How an antibody Fv meets the small subunit of exodeoxyribonuclease 7

A methionine stands near the middle of this binding site, just after two neighboring aspartates on the target's surface. Greasy residues flank it on one side of the helix, while the aspartates give the nearby turn a strong negative charge. A binder here has to satisfy both: it needs nonpolar surface for the methionine and its neighbors, and polar or positive groups for the acids.

The target is the small subunit of exodeoxyribonuclease 7 from Bacteroidota, part of an enzyme that degrades single-stranded DNA. The binder is an antibody Fv, made of the VH and VL domains. Every structure here, and every gain, loss or absence of change, is a computer estimate and not a laboratory measurement. Residues are counted sequentially along each chain, not by an antibody numbering scheme.

Target sequence: MAKKENLSYQAAMTELESIMKLLEAGQLDVDDMVKQVQRASELISFCQQKLSKTEEAIAAIFKEDNEA

Starting binder: VH: QVQLVQSGAEVKKPGASVKVSCKASGYDFEFHFLSWVRQAPGQGIEWMGWIYASIDLTNYAQKVQGRVTMTTDRSTSTAYMDLRSLRSDDTAVYYCARLSDYDGEGSHPYLTMDVWGQGTTVTVSS VL: DVVMTQSPLSLPVTLGQPASISCRSSQSLLSKNGNTYLNWFQQRPGQSPRRLIYKVSNRSSGVPDRFSGSGSGTDFTLKISRVEAEDVGFYYCMQLKGGAITFGGGTKVEIK

The methionine is target M33. In the starting model, VH covers the greasy helix face. F33 touches M33, V34 and V37, W50 lies on M33, and Y52 rests on V37. I55 reaches M20, V37, A40 and I44, L57 meets L23, and P109 and L111 sit near V34, with L111 also on V30. S54 hydrogen-bonds to target S41. VL handles the acidic turn: S31, N33 and Y37 all hydrogen-bond to target D31, and the backbone of K97 pairs with that of V30. This starting design is the first baseline, and a mutant replaces it only when it is a better predicted binder.

The first mutant carries two VL mutations, Y37->V in CDR-L1 and K97->H in CDR-L3. It is neither a better nor a poorer predicted binder, so the baseline stands. Y37 touches target V30 and D31 and hydrogen-bonds to D31; V37 has no steady contact. H97 gives up the backbone pairing with V30 and lies against E64 instead. Valine has no hydroxyl with which to replace tyrosine's hydrogen bond, but the whole modelled arrangement also shifts, so the result cannot be read as two local swaps.

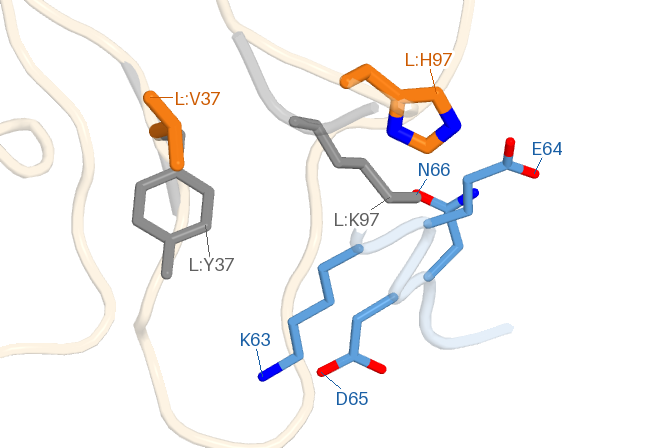
Close-up of VL Y37->V and K97->H near target residues K63, E64, D65 and N66, with the old side chains in gray, the new ones in orange and the target in blue; the old binder is laid onto the new pose. The close-ups each come from a single predicted structure, whose polar contacts are dashed; the discussion ignores those that don't recur across predictions.

The next mutant has one mutation, G99->S in VL CDR-L3, beside the target's loop. Its predicted binding is level with the baseline, which is kept. G99 makes only slight contact with V30 and M33, and S99 makes equally slight contact with G26, L28 and M33. The added side chain is small, which probably explains why so little changes.

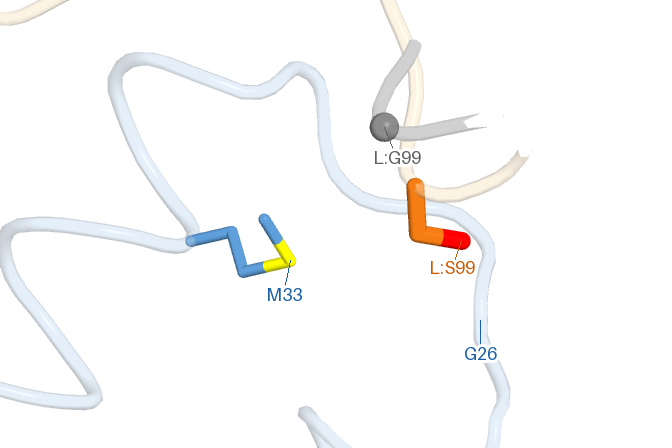
Close-up of VL G99->S beside target residues G26 and M33.

Another mutant pairs S54->K in VH CDR-H2 with N33->A in VL CDR-L1. It is a better predicted binder and becomes the baseline. S54 hydrogen-bonds to target S41, whereas K54 lies along S41 and hydrogen-bonds to S45. On the VL side, A33 loses N33's hydrogen bond to D31 but still touches that residue. Lysine's longer side chain plausibly reaches more of the polar end of the helix, though this pair alone cannot show which mutation helps.

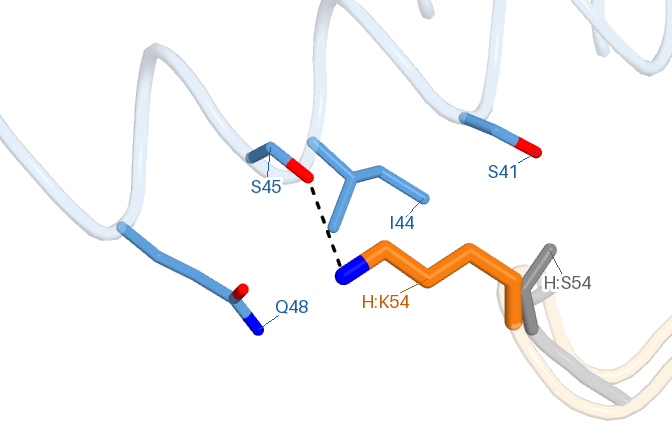
Close-up of VH S54->K with target residues S41, I44, S45 and Q48.

The next mutant joins L57->I in VH CDR-H2 with G98->V in VL CDR-L3. It is a poorer predicted binder, and the baseline is unchanged. L57 rests on L23, while I57 touches M20, L23 and E24. V98 keeps only a slight contact with L28, where G98 also grazes D29 and V30. Elsewhere, K54 loses its hydrogen bond to S45 and L96 leaves V30; A33 stops packing against D31 but gains a backbone hydrogen bond to it. These scattered losses may outweigh the extra contacts at position 57, and the two mutations remain unseparated.

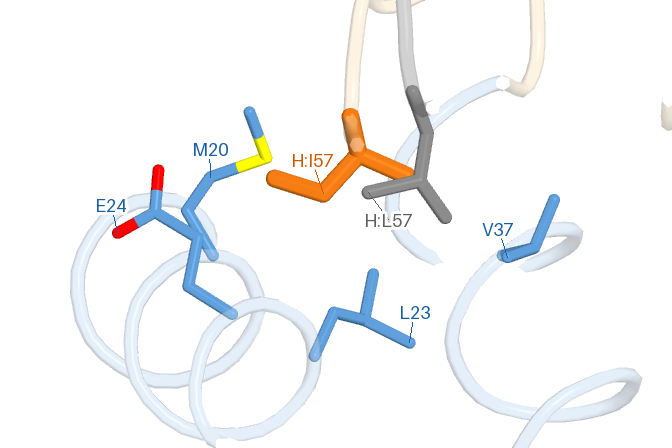
Close-up of VH L57->I with target residues M20, L23, E24 and V37.

Y52->L in VH CDR-H2 and K32->R in VL CDR-L1 come together in the following mutant. It is a far poorer predicted binder, so the baseline stays. In the baseline, Y52 lies on V37, while K32 touches D29 and hydrogen-bonds to it through its backbone. The model of the mutant is too uncertain to say what L52 or R32 touches. Arginine keeps lysine's positive charge, whereas leucine lacks tyrosine's aromatic ring, so the loss at position 52 is the likelier cause, but this is not shown here.

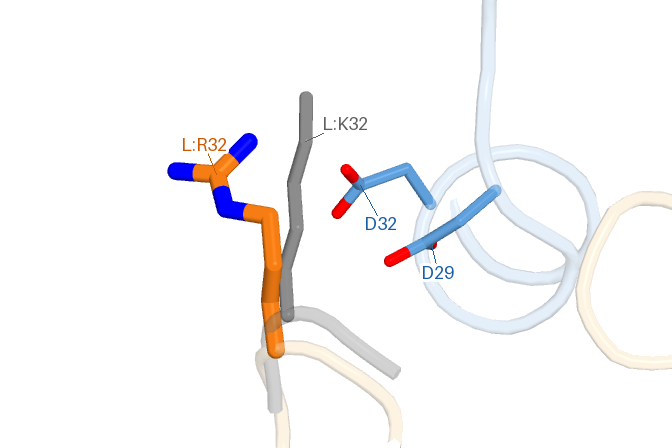
Close-up of VL K32->R near target residues D29 and D32.

Position 52 changes again in a mutant with Y52->S in VH and L96->W in VL CDR-L3. This is a poorer predicted binder, and the baseline holds. S52 has no steady contact, so Y52's place on V37 is left empty. W96 moves from V30 to M33. L57 adds M20 and A33 gains a backbone hydrogen bond to D31, but K32 loses its backbone hydrogen bond to D29. Serine is probably too small and polar to stand in for the tyrosine ring; what the tryptophan contributes is unclear.

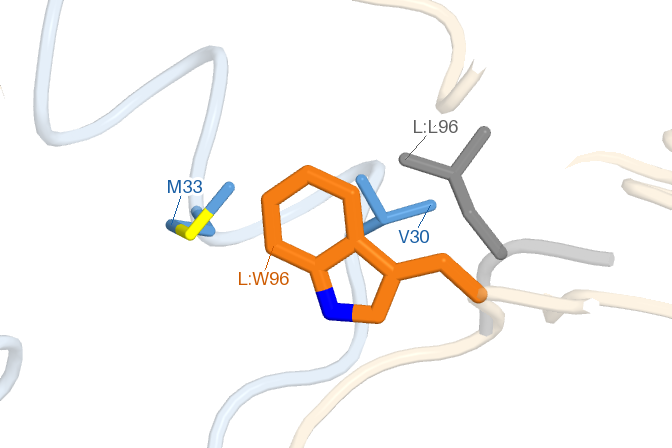
Close-up of VL L96->W with target residues V30 and M33.

The next mutant combines L57->I in VH with G99->D in VL. It is a poorer predicted binder than the baseline, which remains. I57 keeps L23 and adds M20, while D99 replaces G99's slight contacts with a firmer one on G26. No listed contact of any weight is lost, so the contacts do not explain the decline. Isoleucine at position 57 has now appeared in two poorer mutants, each time with a partner.

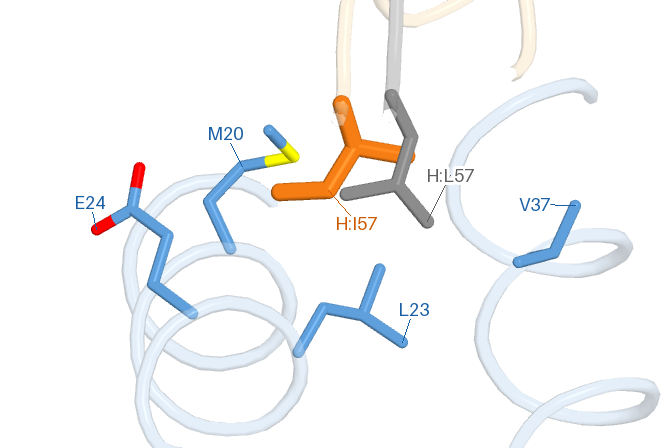
Close-up of VH L57->I with target residues M20, L23, E24 and V37.

L57->Y in VH is the only mutation in the following mutant. It is a better predicted binder and becomes the baseline. L57 touches L23 alone, whereas Y57 touches L23, M33 and V37. A33 in VL also gains a backbone hydrogen bond to D31. The larger aromatic side chain probably helps by covering more of the greasy helix face, and here no second mutation shares the credit.

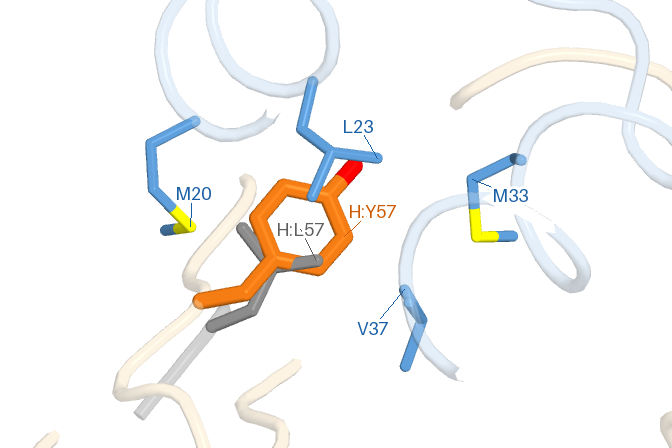
Close-up of VH L57->Y with target residues M20, L23, M33 and V37.

The next mutant carries G106->R, in the long CDR-H3 of VH. Its predicted binding matches the baseline's, so nothing is carried forward. Neither G106 nor R106 has a steady contact with the target. A side chain that stays away from the interface would be expected to matter little, even a large charged one.

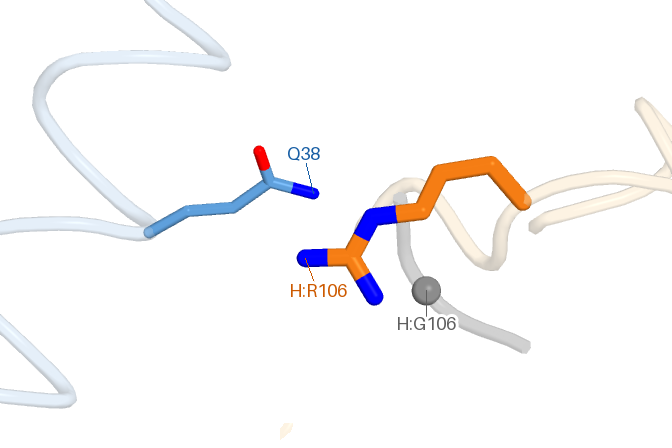
Close-up of VH G106->R near target residue Q38, with the old binder laid onto the new pose.

F33->Y in VH CDR-H1 and K32->R in VL CDR-L1 make up another mutant. It is neither better nor poorer as a predicted binder, and the baseline is kept. F33 and Y33 both touch M33 and V37. K32 and R32 both touch D29, hydrogen-bond to it through the backbone and form a salt bridge with D32. Each swap preserves the main character of the side chain, aromatic in one case and positive in the other. That K32->R passes without visible harm here also points toward Y52->L in the earlier, far poorer pair, though the baseline has changed since.

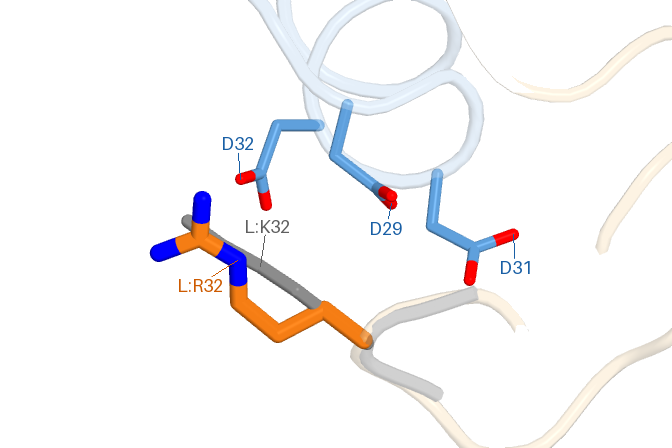
Close-up of VL K32->R with target residues D29, D31 and D32.

The same VL position is tested alone with K32->S. Predicted binding holds steady, and so does the baseline. S32 gives up the salt bridge with D32 and the packing on D29, but it keeps the backbone hydrogen bond to D29 and adds one from its side chain. The retained backbone bond may explain why losing the charge costs so little.

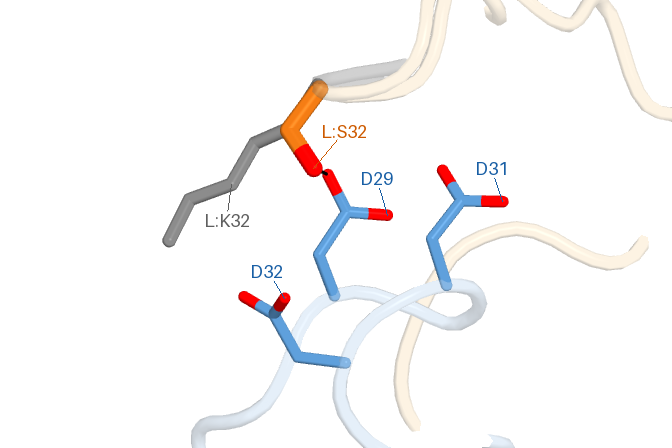
Close-up of VL K32->S with target residues D29, D31 and D32.

The next mutant places K97->V and G99->S together in VL CDR-L3. It is a better predicted binder and becomes the baseline. V97 keeps the backbone pairing with V30 that K97 has, and S99 makes slight contact with G26, L28 and M33, where G99 has none that is steady. These small differences hardly explain the gain. G99->S alone makes no difference in the earlier baseline, which hints at a role for V97, but the pair is not separated in this one.

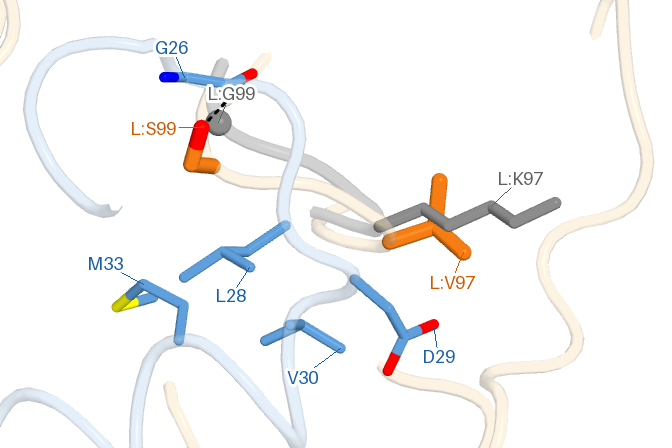
Close-up of VL K97->V and G99->S with target residues G26, L28, D29, V30 and M33.

K32->D then reverses the charge at that VL position. The mutant is on a par with the baseline as a predicted binder, and the baseline stays. VL D32 sits close to target D29 and D32, which carry the same negative charge, and loses K32's salt bridge. It still touches D29 and keeps the backbone hydrogen bond, while Y37 gains contact with D31. Repulsion between like charges would be expected to hurt; the surviving backbone bond may help offset it.

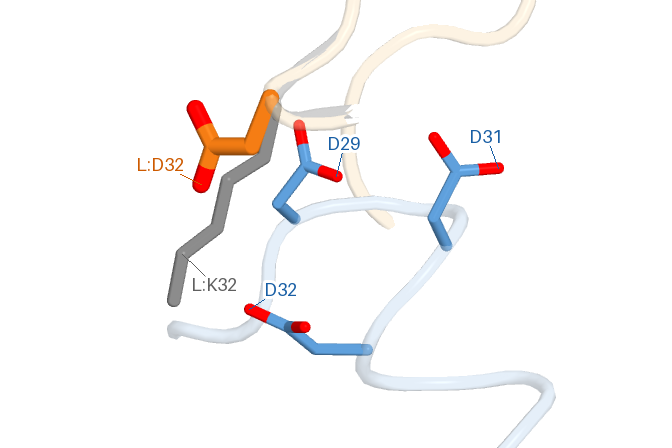
Close-up of VL K32->D with target residues D29, D31 and D32.

Another mutant has Y37->R and S99->D, both in VL. It shows no real change in predicted binding, and the baseline remains. R37 stays on V30 and exchanges Y37's hydrogen bond to D31 for a salt bridge. D99 touches G26 and Q27, its side chain hydrogen-bonds to the backbone of Q27 and L28, and its own backbone pairs with that of L28. The added contacts bring no predicted gain, and the model does not show why.

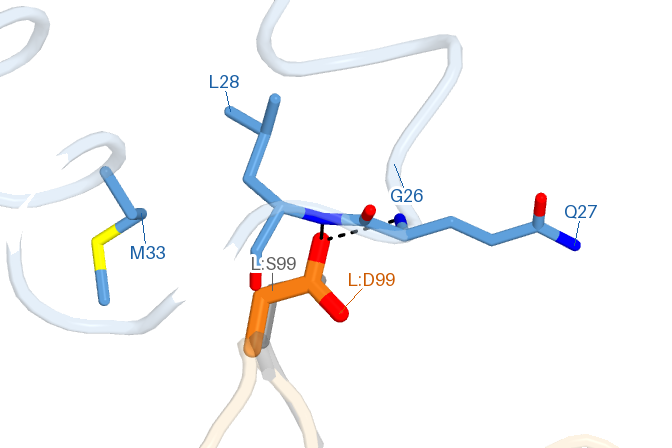
Close-up of VL S99->D with target residues G26, Q27, L28 and M33.

D56->N in CDR-H2 and G106->Y in CDR-H3 are combined in the next VH mutant. As a predicted binder it equals the baseline, which is retained. D56 and N56 each make only slight contact with M20, and neither G106 nor Y106 has a steady contact. L111 gains V30. Both mutated positions lie at or beyond the edge of the interface, which probably explains the small effect.

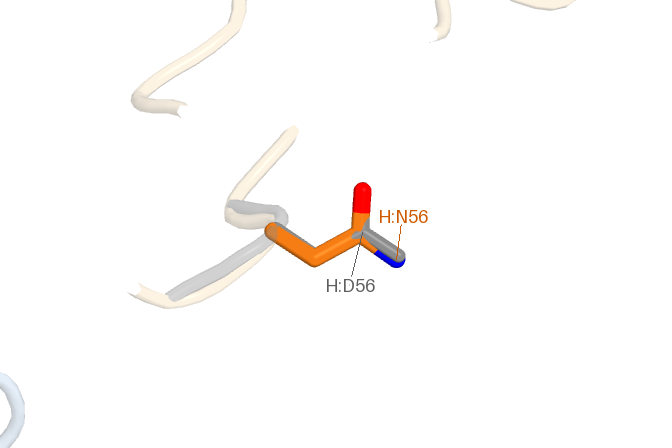
Close-up of VH D56->N, with no target residue close enough to be drawn.

The next mutant has the single mutation K54->S in VH. It is a far poorer predicted binder, and the baseline stands. K54 lies on S41 and I44 and hydrogen-bonds to S45 and Q48, while S54 keeps only a hydrogen bond to S41. F31 gains contact with S41, evidently without making up the loss. Serine is probably too short to span this stretch of helix, and because nothing else changes, the result isolates the value of the lysine.

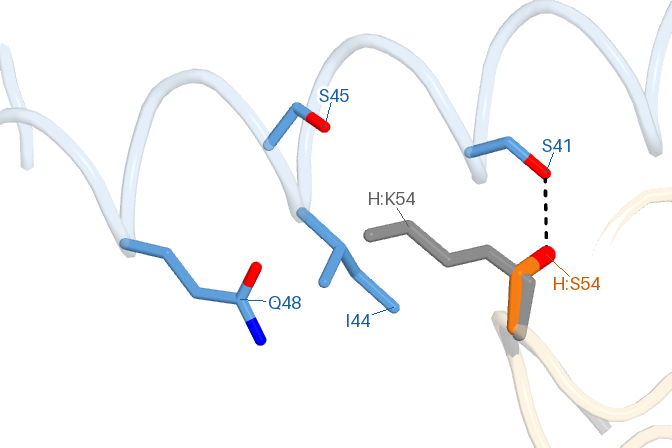
Close-up of VH K54->S with target residues S41, I44, S45 and Q48.

Y57->L in VH and S99->T in VL come together in another mutant. It is a far poorer predicted binder, so the baseline is kept. L57 holds only L23, losing M33 and V37, while T99 gains M33. L111 gains V30 and Y37 gains D31, but K54 loses its hydrogen bond to Q48, I55 leaves S41, and A33 loses its backbone hydrogen bond to D31. The smaller leucine covers less of the helix, in keeping with the earlier gain from tyrosine alone; the share due to threonine is unresolved.

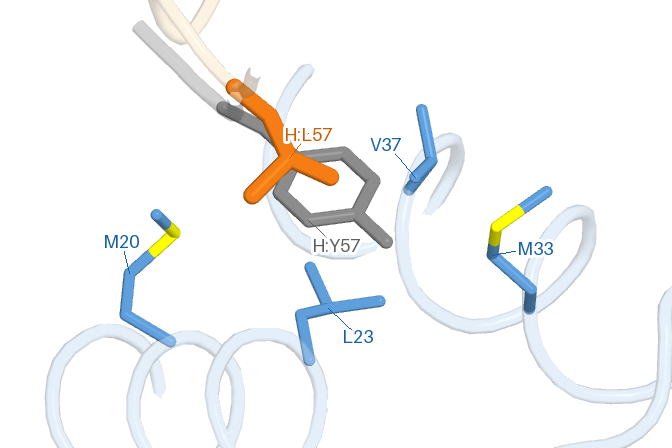
Close-up of VH Y57->L with target residues M20, L23, M33 and V37.

The overall best is therefore the baseline that carries S54->K and L57->Y in VH, and N33->A, K97->V and G99->S in VL. It is a far better predicted binder than the starting design, though whether it binds in reality is unknown.

Best design: VH: QVQLVQSGAEVKKPGASVKVSCKASGYDFEFHFLSWVRQAPGQGIEWMGWIYAKIDYTNYAQKVQGRVTMTTDRSTSTAYMDLRSLRSDDTAVYYCARLSDYDGEGSHPYLTMDVWGQGTTVTVSS VL: DVVMTQSPLSLPVTLGQPASISCRSSQSLLSKAGNTYLNWFQQRPGQSPRRLIYKVSNRSSGVPDRFSGSGSGTDFTLKISRVEAEDVGFYYCMQLVGSAITFGGGTKVEIK

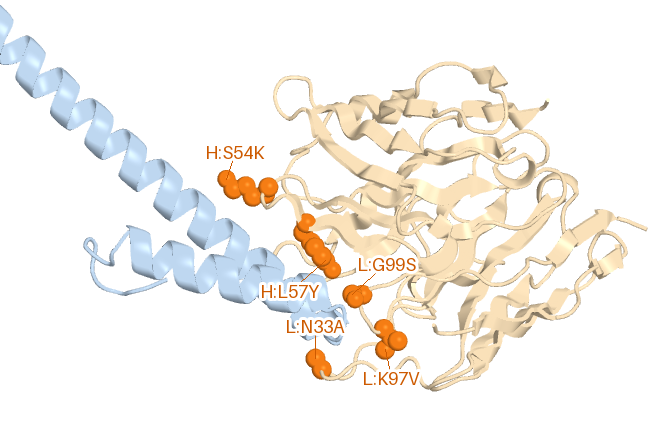
The whole final complex, with the target in pale blue, the binder in pale orange and the side chains that differ from the start shown as orange spheres.

The predictions favor a binder that lays a broad, largely aromatic VH surface over target M20, L23, M33 and V37. Position 57 wants tyrosine: it improves on leucine when tested alone, and isoleucine appears only in poorer pairs. Position 52 also seems to want its tyrosine, since leucine and serine both occur in poorer mutants, though never alone. Position 33 accepts phenylalanine or tyrosine. W50, I55, P109 and L111 complete this surface, but no mutation tests them. Beside it, position 54 needs a long side chain that can also hydrogen-bond; lysine reaches S41, I44, S45 and Q48, and cutting it back to serine is the clearest thing to avoid.

At the acidic turn, VL works through polar groups and its backbone. S31, N35 and Y37 hydrogen-bond to D31 in the final model, and A33 does so through its backbone. Position 32 tolerates serine or aspartate alone, and arginine beside F33->Y, so its positive charge appears optional while its backbone bond to D29 persists. Position 37 is less settled, because its valine and arginine variants come only in pairs. Valine at 97 is favored together with serine at 99, without proof of which matters more. VH position 106 offers little to gain, as its side chain stays clear of the target. The broader lesson is to fill the greasy helix face and reach its polar end, and not to count every added contact as a predicted gain.